A phenylalanine on a strand of the target sits amid a site made of strand edges and flanking helices. The target is a nucleotide-diphospho-sugar transferase domain-containing protein from Hyphomicrobiales, and the binder is a 64-residue miniprotein.

Target: MAHSAERIGLKVSATAVPSAGSWVLNAGLKPGFLLQERARLRGPLLYVDVDAVFHRNPWPELRKLECDIAVYYEGDERLISATILINDTPGAAQLIERWREGCLAKPDVWDQVVLEEIITEDAASTKPQFKVAKLPAAFCWIFDRLENGSVGEVFIEQLQASREATKRKRWFGRIGKRLKRRRDRVEEIERVLKDDNWGTLRTSLQQDQT

Starting binder: HDDDEWDRERFLMALASFLRFLDDETRRKLLEEARDTPGGNVNAFLISPDGRRFTLFLPEEEDD

Backbone model:
């Protein structure tokens, strides 16, 4: 059968990424990938970490944002790069290029810290070059994290049931309560997806009954 | 350890959750085809406003 995605114009593509080894060689991979894709593709793009799930279609809200990029600030202070709107503007491409260069110059600094520094310095300059919008927590929501605050409707949930949790298990040989809650959440989401029962999936703030 | 298979499963779940905005039969078929697609680690993806075109990160491996 011809693939249904091709018939409706949906395409799946993959870009090779070096495996972990020297993290100096891995510096700038995320902004480098985003710069490459920004140059290759037209129209707005949404970056999401793979360890995520969509509750609602984000595009009706994201199309309203007139910016170069939009990012989430946890607690209104700390930039989180797990969800990034990248509009099709020269400013977006220039910001991502500076981000990549900054990561290569500071390979032992976390990529989102580098981006935060660039945005902060630009905004404080006499002639800011970049337009950065803030995403609501609903676009980078973590079901058991109080720092998300109160959100109305969730658009994008970050599961954070990643390889880092597996690394902790190897270190101590045990699974903590936090990792167990997140694995249980993954199983709940898988069940809802299989049963096409998405309307019953609850946000943790509304259903945190332990 | 099967980090590559874990990342693929998380990617497929994220993709499935987004494809809900398409008709159910198309979504189900895309999930089956995506699960059968060979690949390494998947780090992230990009999604256009119409639910088309997305990109995965896959590591360069010994596919010599």
């Amino acid at each position: 059968m011809a693939h249904s995605a091709e018939r409706i114009g949906l395409k799946v593509s993959a870009t090779a990424v070096p495996s972990a080894g020297s993290w100096v060689l891995n510096a700038g991979l995320k902004p480098g990938f985003l710069l490459q894709e920004r140059a290759r593709l037209r129209g707005p793009l949404l970056y999401v970490d793979v360890d995520a799930v969509f509750h609602r279609n984000p595009w009706p809200e994201l199309r309203k944002l007139e910016c170069d990029i939009a990012v989430y600030y946890e607690g209104d202070e700390r930039l989180i790069s797990a969800t990034i709107l990248i509009n099709d503007t020269p400013g977006a491409a220039q910001l991502i290029e500076r981000w990549r260069e900054g990561c290569l110059a500071k390979p032992d600094v976390w990529d989102q810290v580098v981006l935060e520094e660039i945005i902060t310095e630009d905004a404080a300059s006499t002639k800011p070059q970049f337009k950065v919008a803030k995403l609501p927590a609903a676009f980078c929501w973590i079901f058991d994290r109080l720092e998300n605050g109160s959100v109305g409707e969730v658009f994008i949930e970050q599961l954070q049931a990643s390889r880092e949790a597996t690394k902790r298990k190897r270190w101590f040989g045990r699974i903590g309560k936090r990792l167990k809650r997140r694995r249980d959440r993954v199983e709940e989401i898988e069940r809802v997806l299989k049963d096409d029962n998405w309307g019953t999936l609850r946000t943790s703030l509304q259903q945190d009954q332990t | 350890h099967d980090d590559d298979e874990w990342d693929r499963e998380r990617f497929l779940m994220a993709l499935a959750s987004f494809l809900r905005f398409l008709d159910d039969e198309t979504r189900r078929k895309l999930l089956e085809e995506a699960r059968d697609t060979p690949g390494g680690n998947v780090n992230a993806f990009l999604i256009s406003p119409d639910g088309r075109r997305f990109t995965l990160f896959l590591p360069e491996e010994e596919d010599d």

All structures and binding effects here are computed estimates, not measurements. Swapped residues always belong to the binder, and the partners they touch to the target. Each step modifies the running best, initially the starting binder.

## Step 1: F18K, L30N

Helical Phe18 rests against Phe54 and Trp59, while Leu30 grazes Ser4. Is this variant a predicted improvement or regression?

Result: A regression, with no reliable pose. Lysine's charge probably suits that aromatic patch poorly, though L30N may contribute.

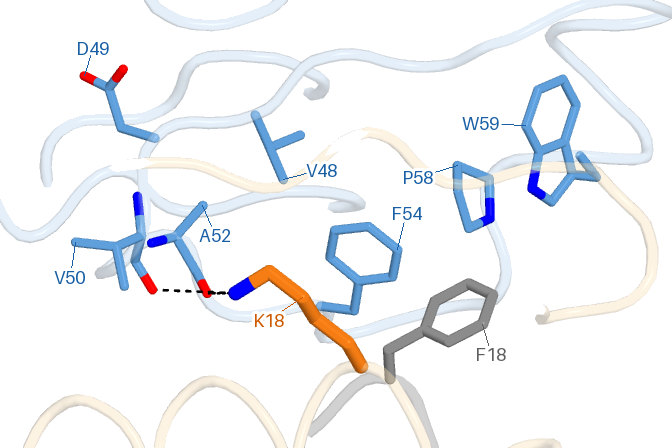
F18K near the target's Phe54 and Trp59, with the old side chain gray, the new orange and target residues blue. These views use one predicted model apiece and draw its polar contacts as dashes; a bond that most other predictions lack is treated as absent in the text.

## Step 2: F54L, P59V

On the binder's second strand, Phe54 packs and pairs backbones with Lys11, while Pro59 has no steady partner. What happens to predicted binding?

Result: It improves greatly, giving a new running best. Leu54 pairs with Lys11 and Ser13 and touches Val12; Val59 meets Ser19 and Asn26. Replacing proline may favor a regular strand, but neither swap is isolated.

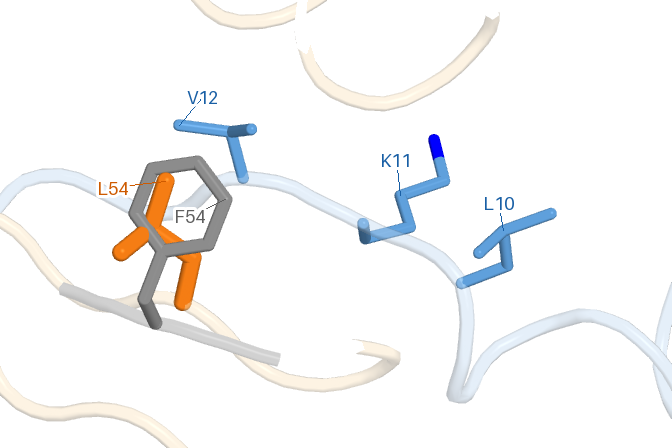
F54L beside Leu10, Lys11 and Val12.

## Step 3: K29Q

Lys29, in the second helix, leans on Leu10. Does K29Q reduce predicted binding?

Result: No, binding holds, and the running best stays. Glutamine keeps the contact, suggesting the charge is dispensable.

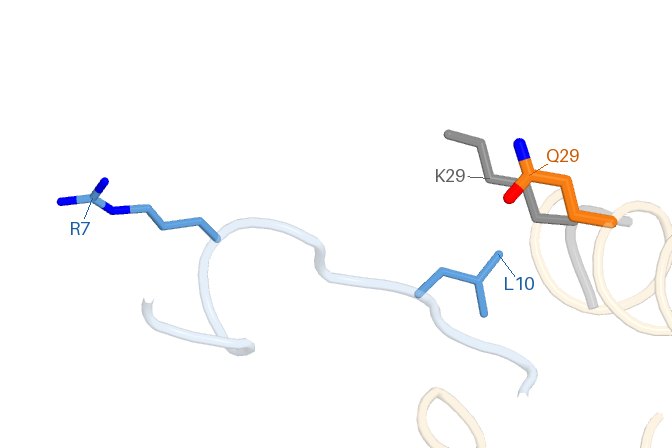
K29Q near Arg7 and Leu10.

## Step 4: V42W, R52W

Both lie in loops: Val42 brushes Val50, and Arg52 touches Leu10 and pairs with Lys11. Do these swaps undermine the running best?

Result: Yes, severely, by prediction. Trp42 adds nothing, Trp52 pairs with Gly9 instead, and the binder's first helix loses contacts. The bulky rings may displace the binder.

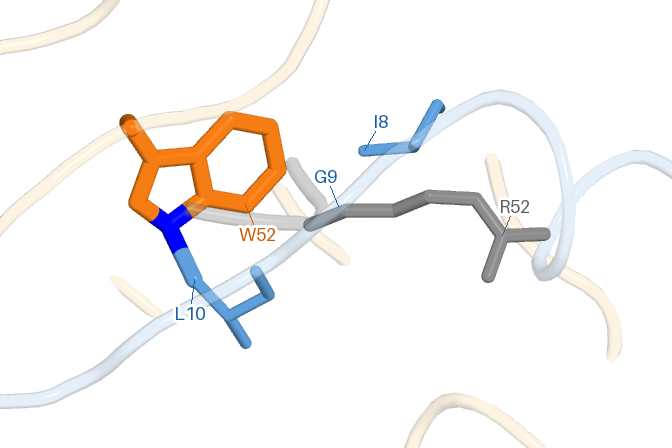
R52W near Ile8, Gly9 and Leu10, with the old binder laid onto the new pose.

## Step 5: A16R, F21M, E61D

Ala16 skims Leu193, Phe21 lies against Arg56 and Asn57, and Glu61 forms a salt bridge with Arg163 near Glu164. Is this a predicted upgrade?

Result: No, it is a sideways move and is not kept. Arg16 stays peripheral, Met21 keeps both partners and adds Phe54, and Asp61 loses the bridge. Methionine seems an adequate hydrophobic substitute.

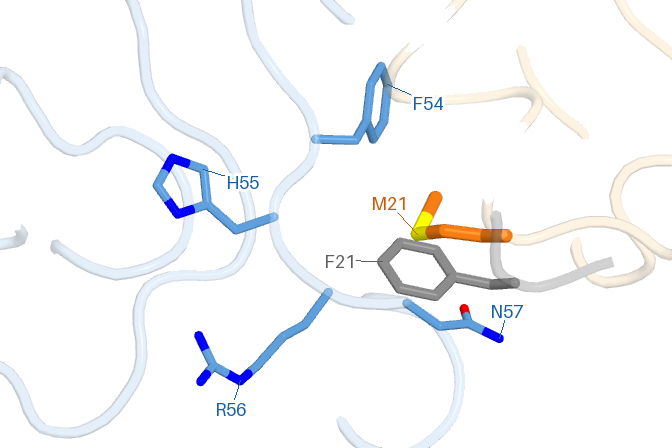
F21M beside Phe54, Arg56 and Asn57.

## Step 6: A34F, F45V, L58T

Ala34 has no steady partner. Phe45, on the first strand, pairs with Val48 and covers Val48 and Phe54; Leu58 pairs with Thr15 and Val17 and touches Ala16. Should this variant bind worse?

Result: Yes, it is predicted to bind far worse, and no dependable pose emerges. Shrinking two hydrophobic strand residues may strip away packing, or Phe34 may disturb the fold.

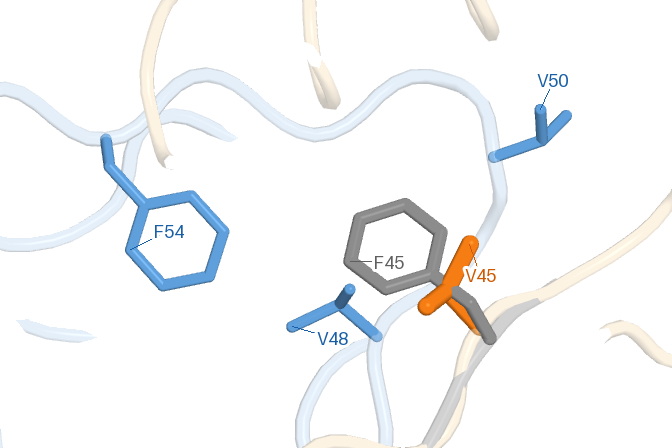
F45V near Val48, Val50 and Phe54.

## Step 7: F11M, A16L

In the first helix, Phe11 sits against Val50 and Ala16 skims Leu193. Does the model see an improvement or a regression?

Result: A regression. Both contacts persist, but the binder's Ser17 leaves Trp198 and its Ser48 loses a hydrogen bond to Trp59. The local contacts do not explain why.

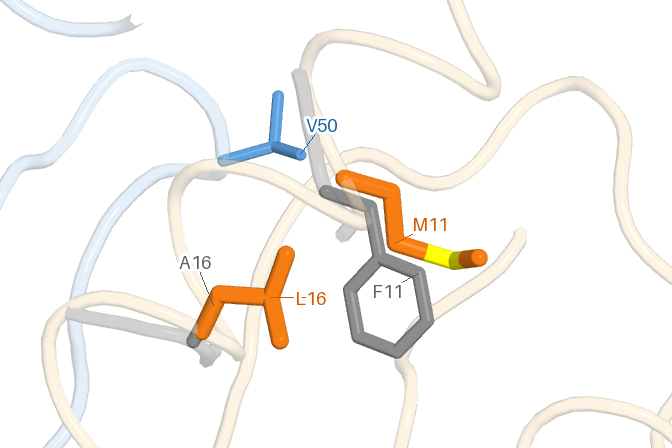
F11M and A16L, with the target's Val50.

## Step 8: R53Q

Arg53, on the second strand, rests on Leu41. What does R53Q do to computed binding?

Result: It improves, and the swap joins the running best. Gln53 keeps Leu41 and adds a hydrogen bond to the backbone of Arg42. A neutral amide may suit the neighborhood of Lys11 and Arg42 better than another positive charge.

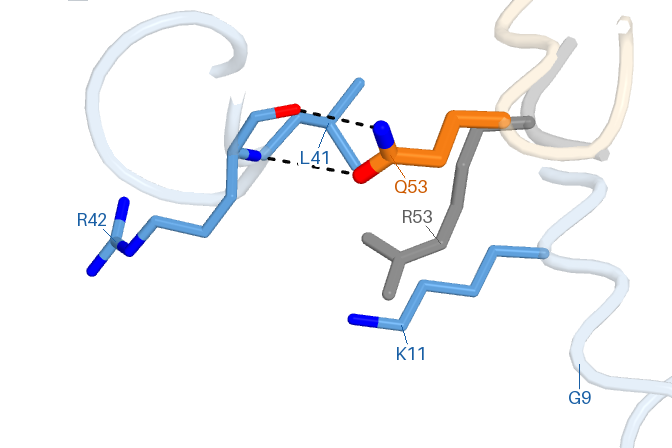
R53Q near Lys11, Leu41 and Arg42.

## Step 9: F45Y, L56N

Phe45 covers Val48 and Phe54, while Leu56 touches Ala14 and pairs with Ser13 and Thr15. Do these swaps reduce predicted binding?

Result: Yes, sharply, leaving no trustworthy pose. Both add polar groups to hydrophobic strand positions, where burial is probably costly.

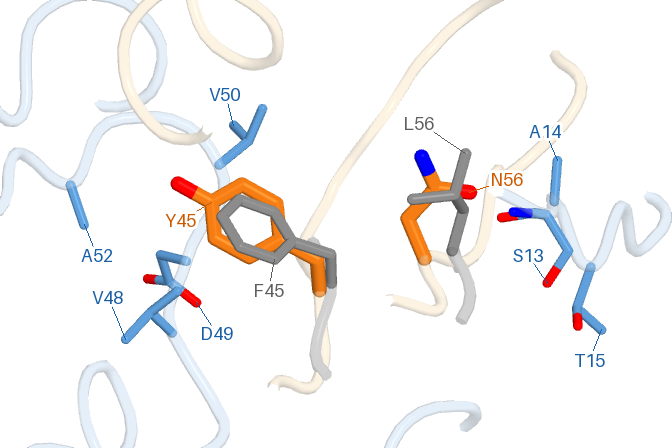
F45Y and L56N near Ala14, Val48 and Val50.

## Step 10: R52H, L58M

Arg52 touches Leu10 and hydrogen-bonds to the backbones of Ile8 and Lys11. Leu58 runs along Ala14 to Val17. Does this pair undermine the running best?

Result: No, it keeps pace in the model but is not adopted. His52 retains only Leu10, while Met58 preserves the pairing with Thr15 and Val17, which may matter more.

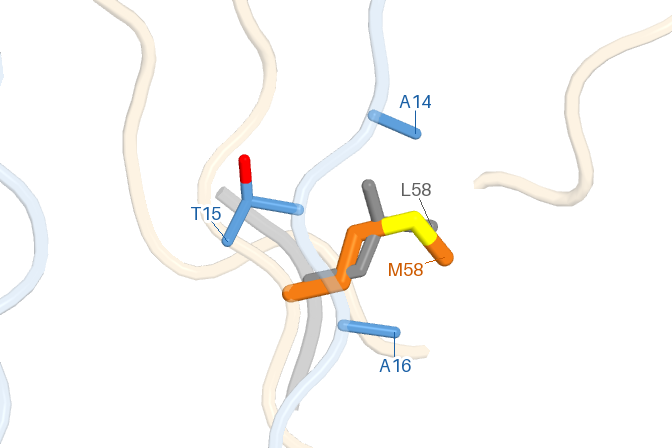
L58M beside Ala14, Thr15 and Ala16.

## Step 11: T26S

Thr26, in the second helix, just reaches Leu10. Is T26S an upgrade for modelled binding?

Result: No, it is a downgrade. Ser26 actually packs against Leu10, so that contact offers no explanation. The missing methyl might matter within the binder.

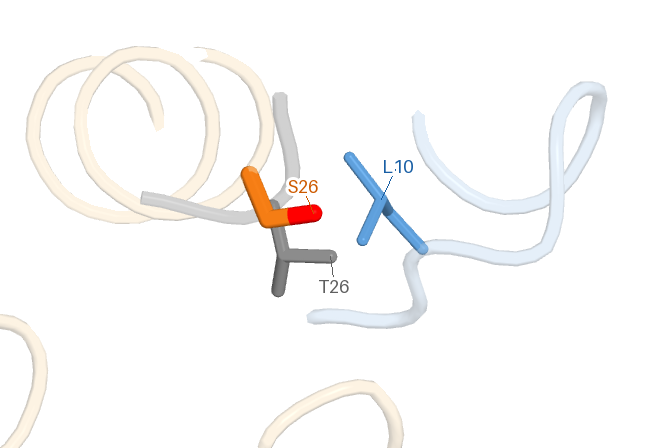
T26S beside Leu10.

## Step 12: R10Y, E25D, F57Q

Arg10 touches Val186 and forms a salt bridge with Glu190. Glu25 meets Ile8, and Phe57 nestles among Val17, Leu29, Lys30 and Phe33. Is this variant expected to bind worse?

Result: Yes, far worse. Tyr10 gains neighbors but loses the bridge, Asp25 loses contact, and Gln57 keeps only Phe33. The lost charge pair and hydrophobic cover are both plausible causes.

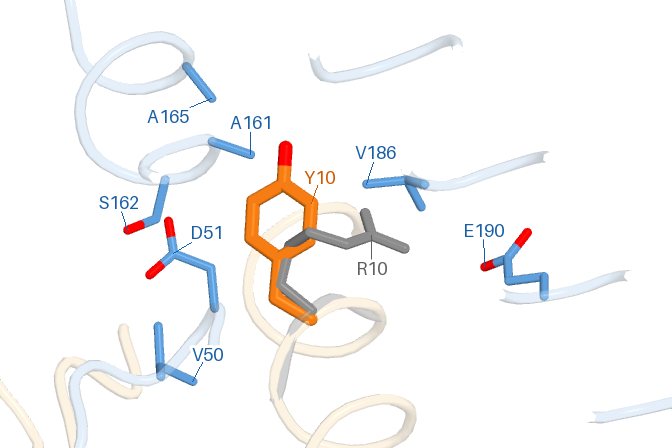
R10Y near Val50, Asp51, Val186 and Glu190.

## Step 13: R20Y, V59N

Arg20 hydrogen-bonds to the backbones of Phe54 and His55 and lies on Trp198. Val59 meets Ser19 and Asn26. Is the prediction an improvement or a regression?

Result: A large regression. Tyr20 bonds only to Asn57, and Asn59 merely grazes its neighbors. Tyrosine probably cannot replace arginine's multiple hydrogen-bond donors, though either swap could be responsible.

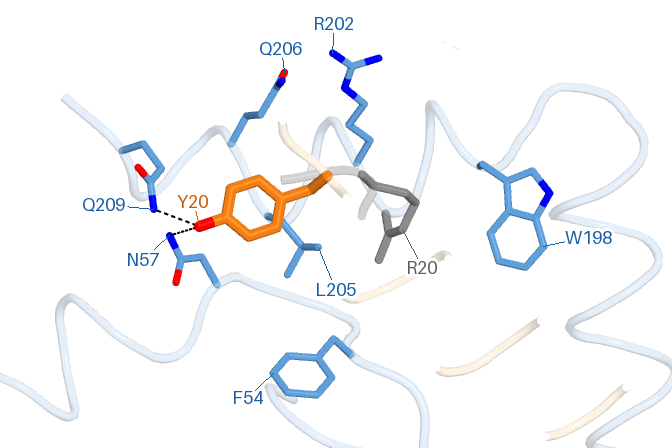
R20Y near Phe54, Asn57 and Trp198.

## Step 14: A14N, F57P

Ala14 lightly touches Val50, Ala52 and Phe54, while Phe57 lies against Val17, Leu29, Lys30 and Phe33. What happens to predicted binding?

Result: It gets much weaker. Asn14 bonds to the backbones of Asp49 and Val50, but Pro57 retains only Val17. Proline likely sacrifices both packing and strand geometry.

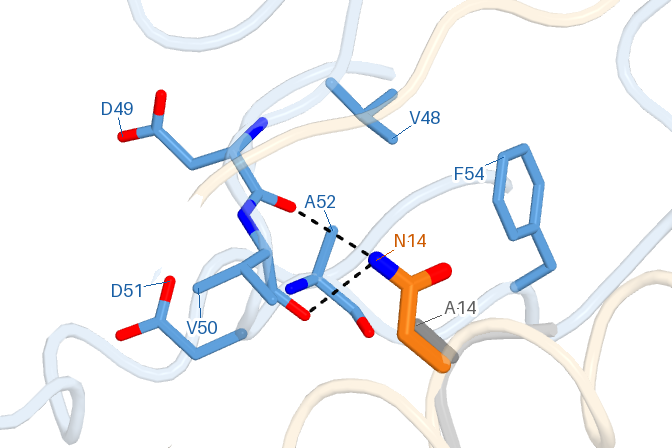
A14N near Asp49, Val50 and Ala52.

## Step 15: R52L, E61D

Arg52 contacts Ile8, Leu10 and Lys11, and Glu61 sits near the like-charged Glu164. Do these swaps reduce computed binding?

Result: Yes, greatly, although Asp61 forms a salt bridge with Arg163. Leu52 loses the Ile8 bond, but so did histidine without apparent harm. With E61D tolerated in step 5, this loop position may simply prefer polar residues.

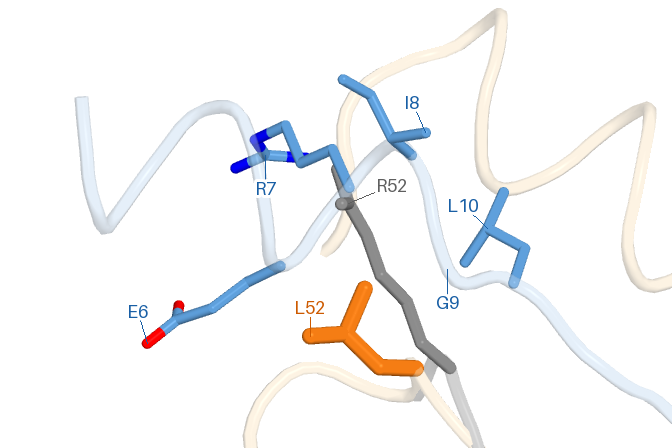
R52L near Ile8, Gly9 and Leu10.

## Step 16: W6F, F18L

Trp6 bonds to the backbone of Ala161 and touches Arg183 and Val186. Phe18 contacts Phe54 and Trp59. Do these swaps undermine predicted binding?

Result: Yes, they do. Phe6 still packs but lacks tryptophan's hydrogen-bond donor, and Leu18 reaches only Phe54. The binder's Arg10 also trades Glu190 for Asp51. Any of these losses might count.

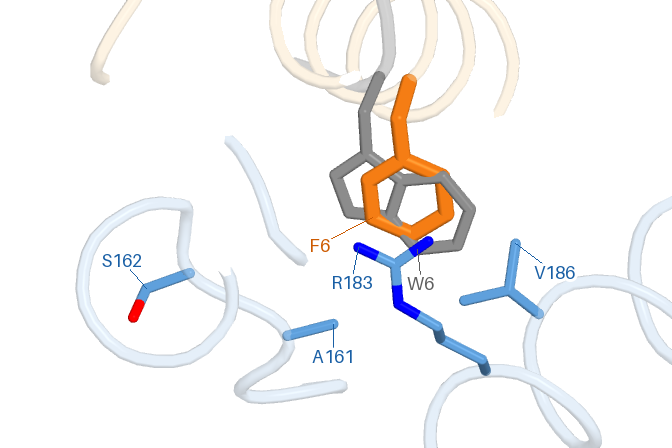
W6F near Ala161, Arg183 and Val186.

## Step 17: A14T, L46F, L54A

Ala14 skirts Val50, Ala52 and Phe54. Leu46 fits among residues including Phe33, Leu34 and Tyr47, and Leu54 pairs with Lys11 and Ser13. Is this a predicted upgrade?

Result: No, it is a steep downgrade. Thr14 adds backbone bonds and Phe46 reaches Ile86, but Ala54 loses the Ser13 pairing. Crowding at 14 or 46, or lost bulk at 54, may outweigh the gains.

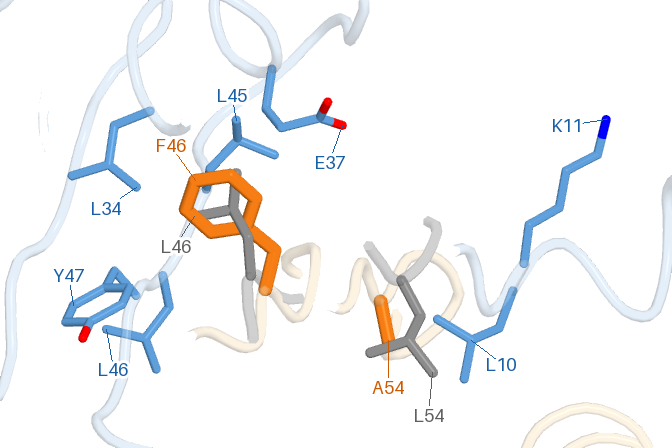
L46F and L54A near Lys11, Leu34 and Tyr47.

## Step 18: F18L, A44G, L56V

Phe18 contacts Phe54 and Trp59, Ala44 rests on Tyr47, and Leu56 touches Ala14 and pairs with Ser13 and Thr15. Should this variant bind worse?

Result: No, it is predicted to bind better and becomes the running best. Leu18 keeps Phe54, and Gly44 only brushes the target. Val56 packs against Leu10 and Val12 and pairs with Lys11 and Ser13, a two-residue shift in register. Strand-favoring valine may encourage this, though no swap is isolated. Leu18's presence here makes W6F the likelier liability in step 16.

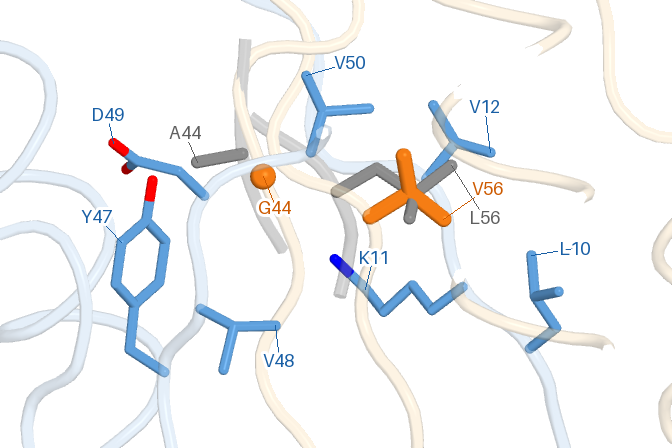
L56V and A44G near Leu10, Val12 and Tyr47.

## What the predictions favor

The best design carries F18L, A44G, R53Q, F54L, L56V and P59V. It has a confidently modelled interface and is predicted to bind far better than the start.

Final binder: HDDDEWDRERFLMALASLLRFLDDETRRKLLEEARDTPGGNVNGFLISPDGRQLTVFLVEEEDD

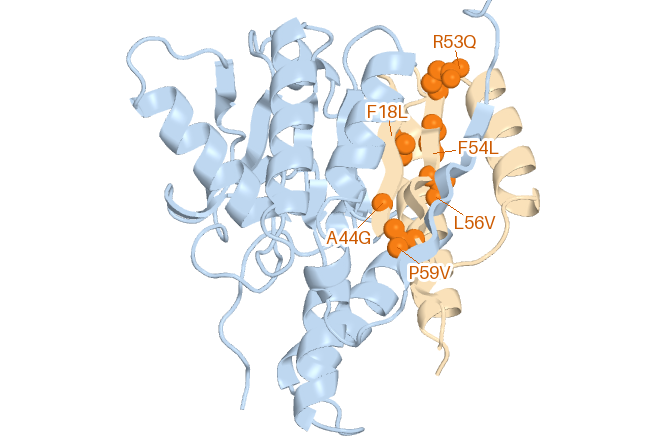
The final complex, with the target pale blue, the binder pale orange and changed side chains as orange spheres.

The predictions favor backbone pairing along two target strands, around Leu46 to Val50 and Gly9 to Val17. Hydrophobic side chains support it: the binder's Phe45 over Val48 and Phe54, its Leu46 and Phe57 against Phe33, and aliphatic residues at binder positions 54, 56 and 59. Neutral glutamine at binder position 53 is the only gain traced to a single swap.

On the binder's first helix, the favored residues are Trp6 by Ala161, Arg10 opposite Glu190, Arg20 at the backbones of Phe54 and His55, a small residue at 14, and hydrophobic ones at 18 and 21.

Mostly on evidence from combined swaps, the predictions argue against polar groups at hydrophobic positions, proline within the pairing strand, and large hydrophobic residues at binder position 52. Extra contacts alone do not guarantee better predicted binding.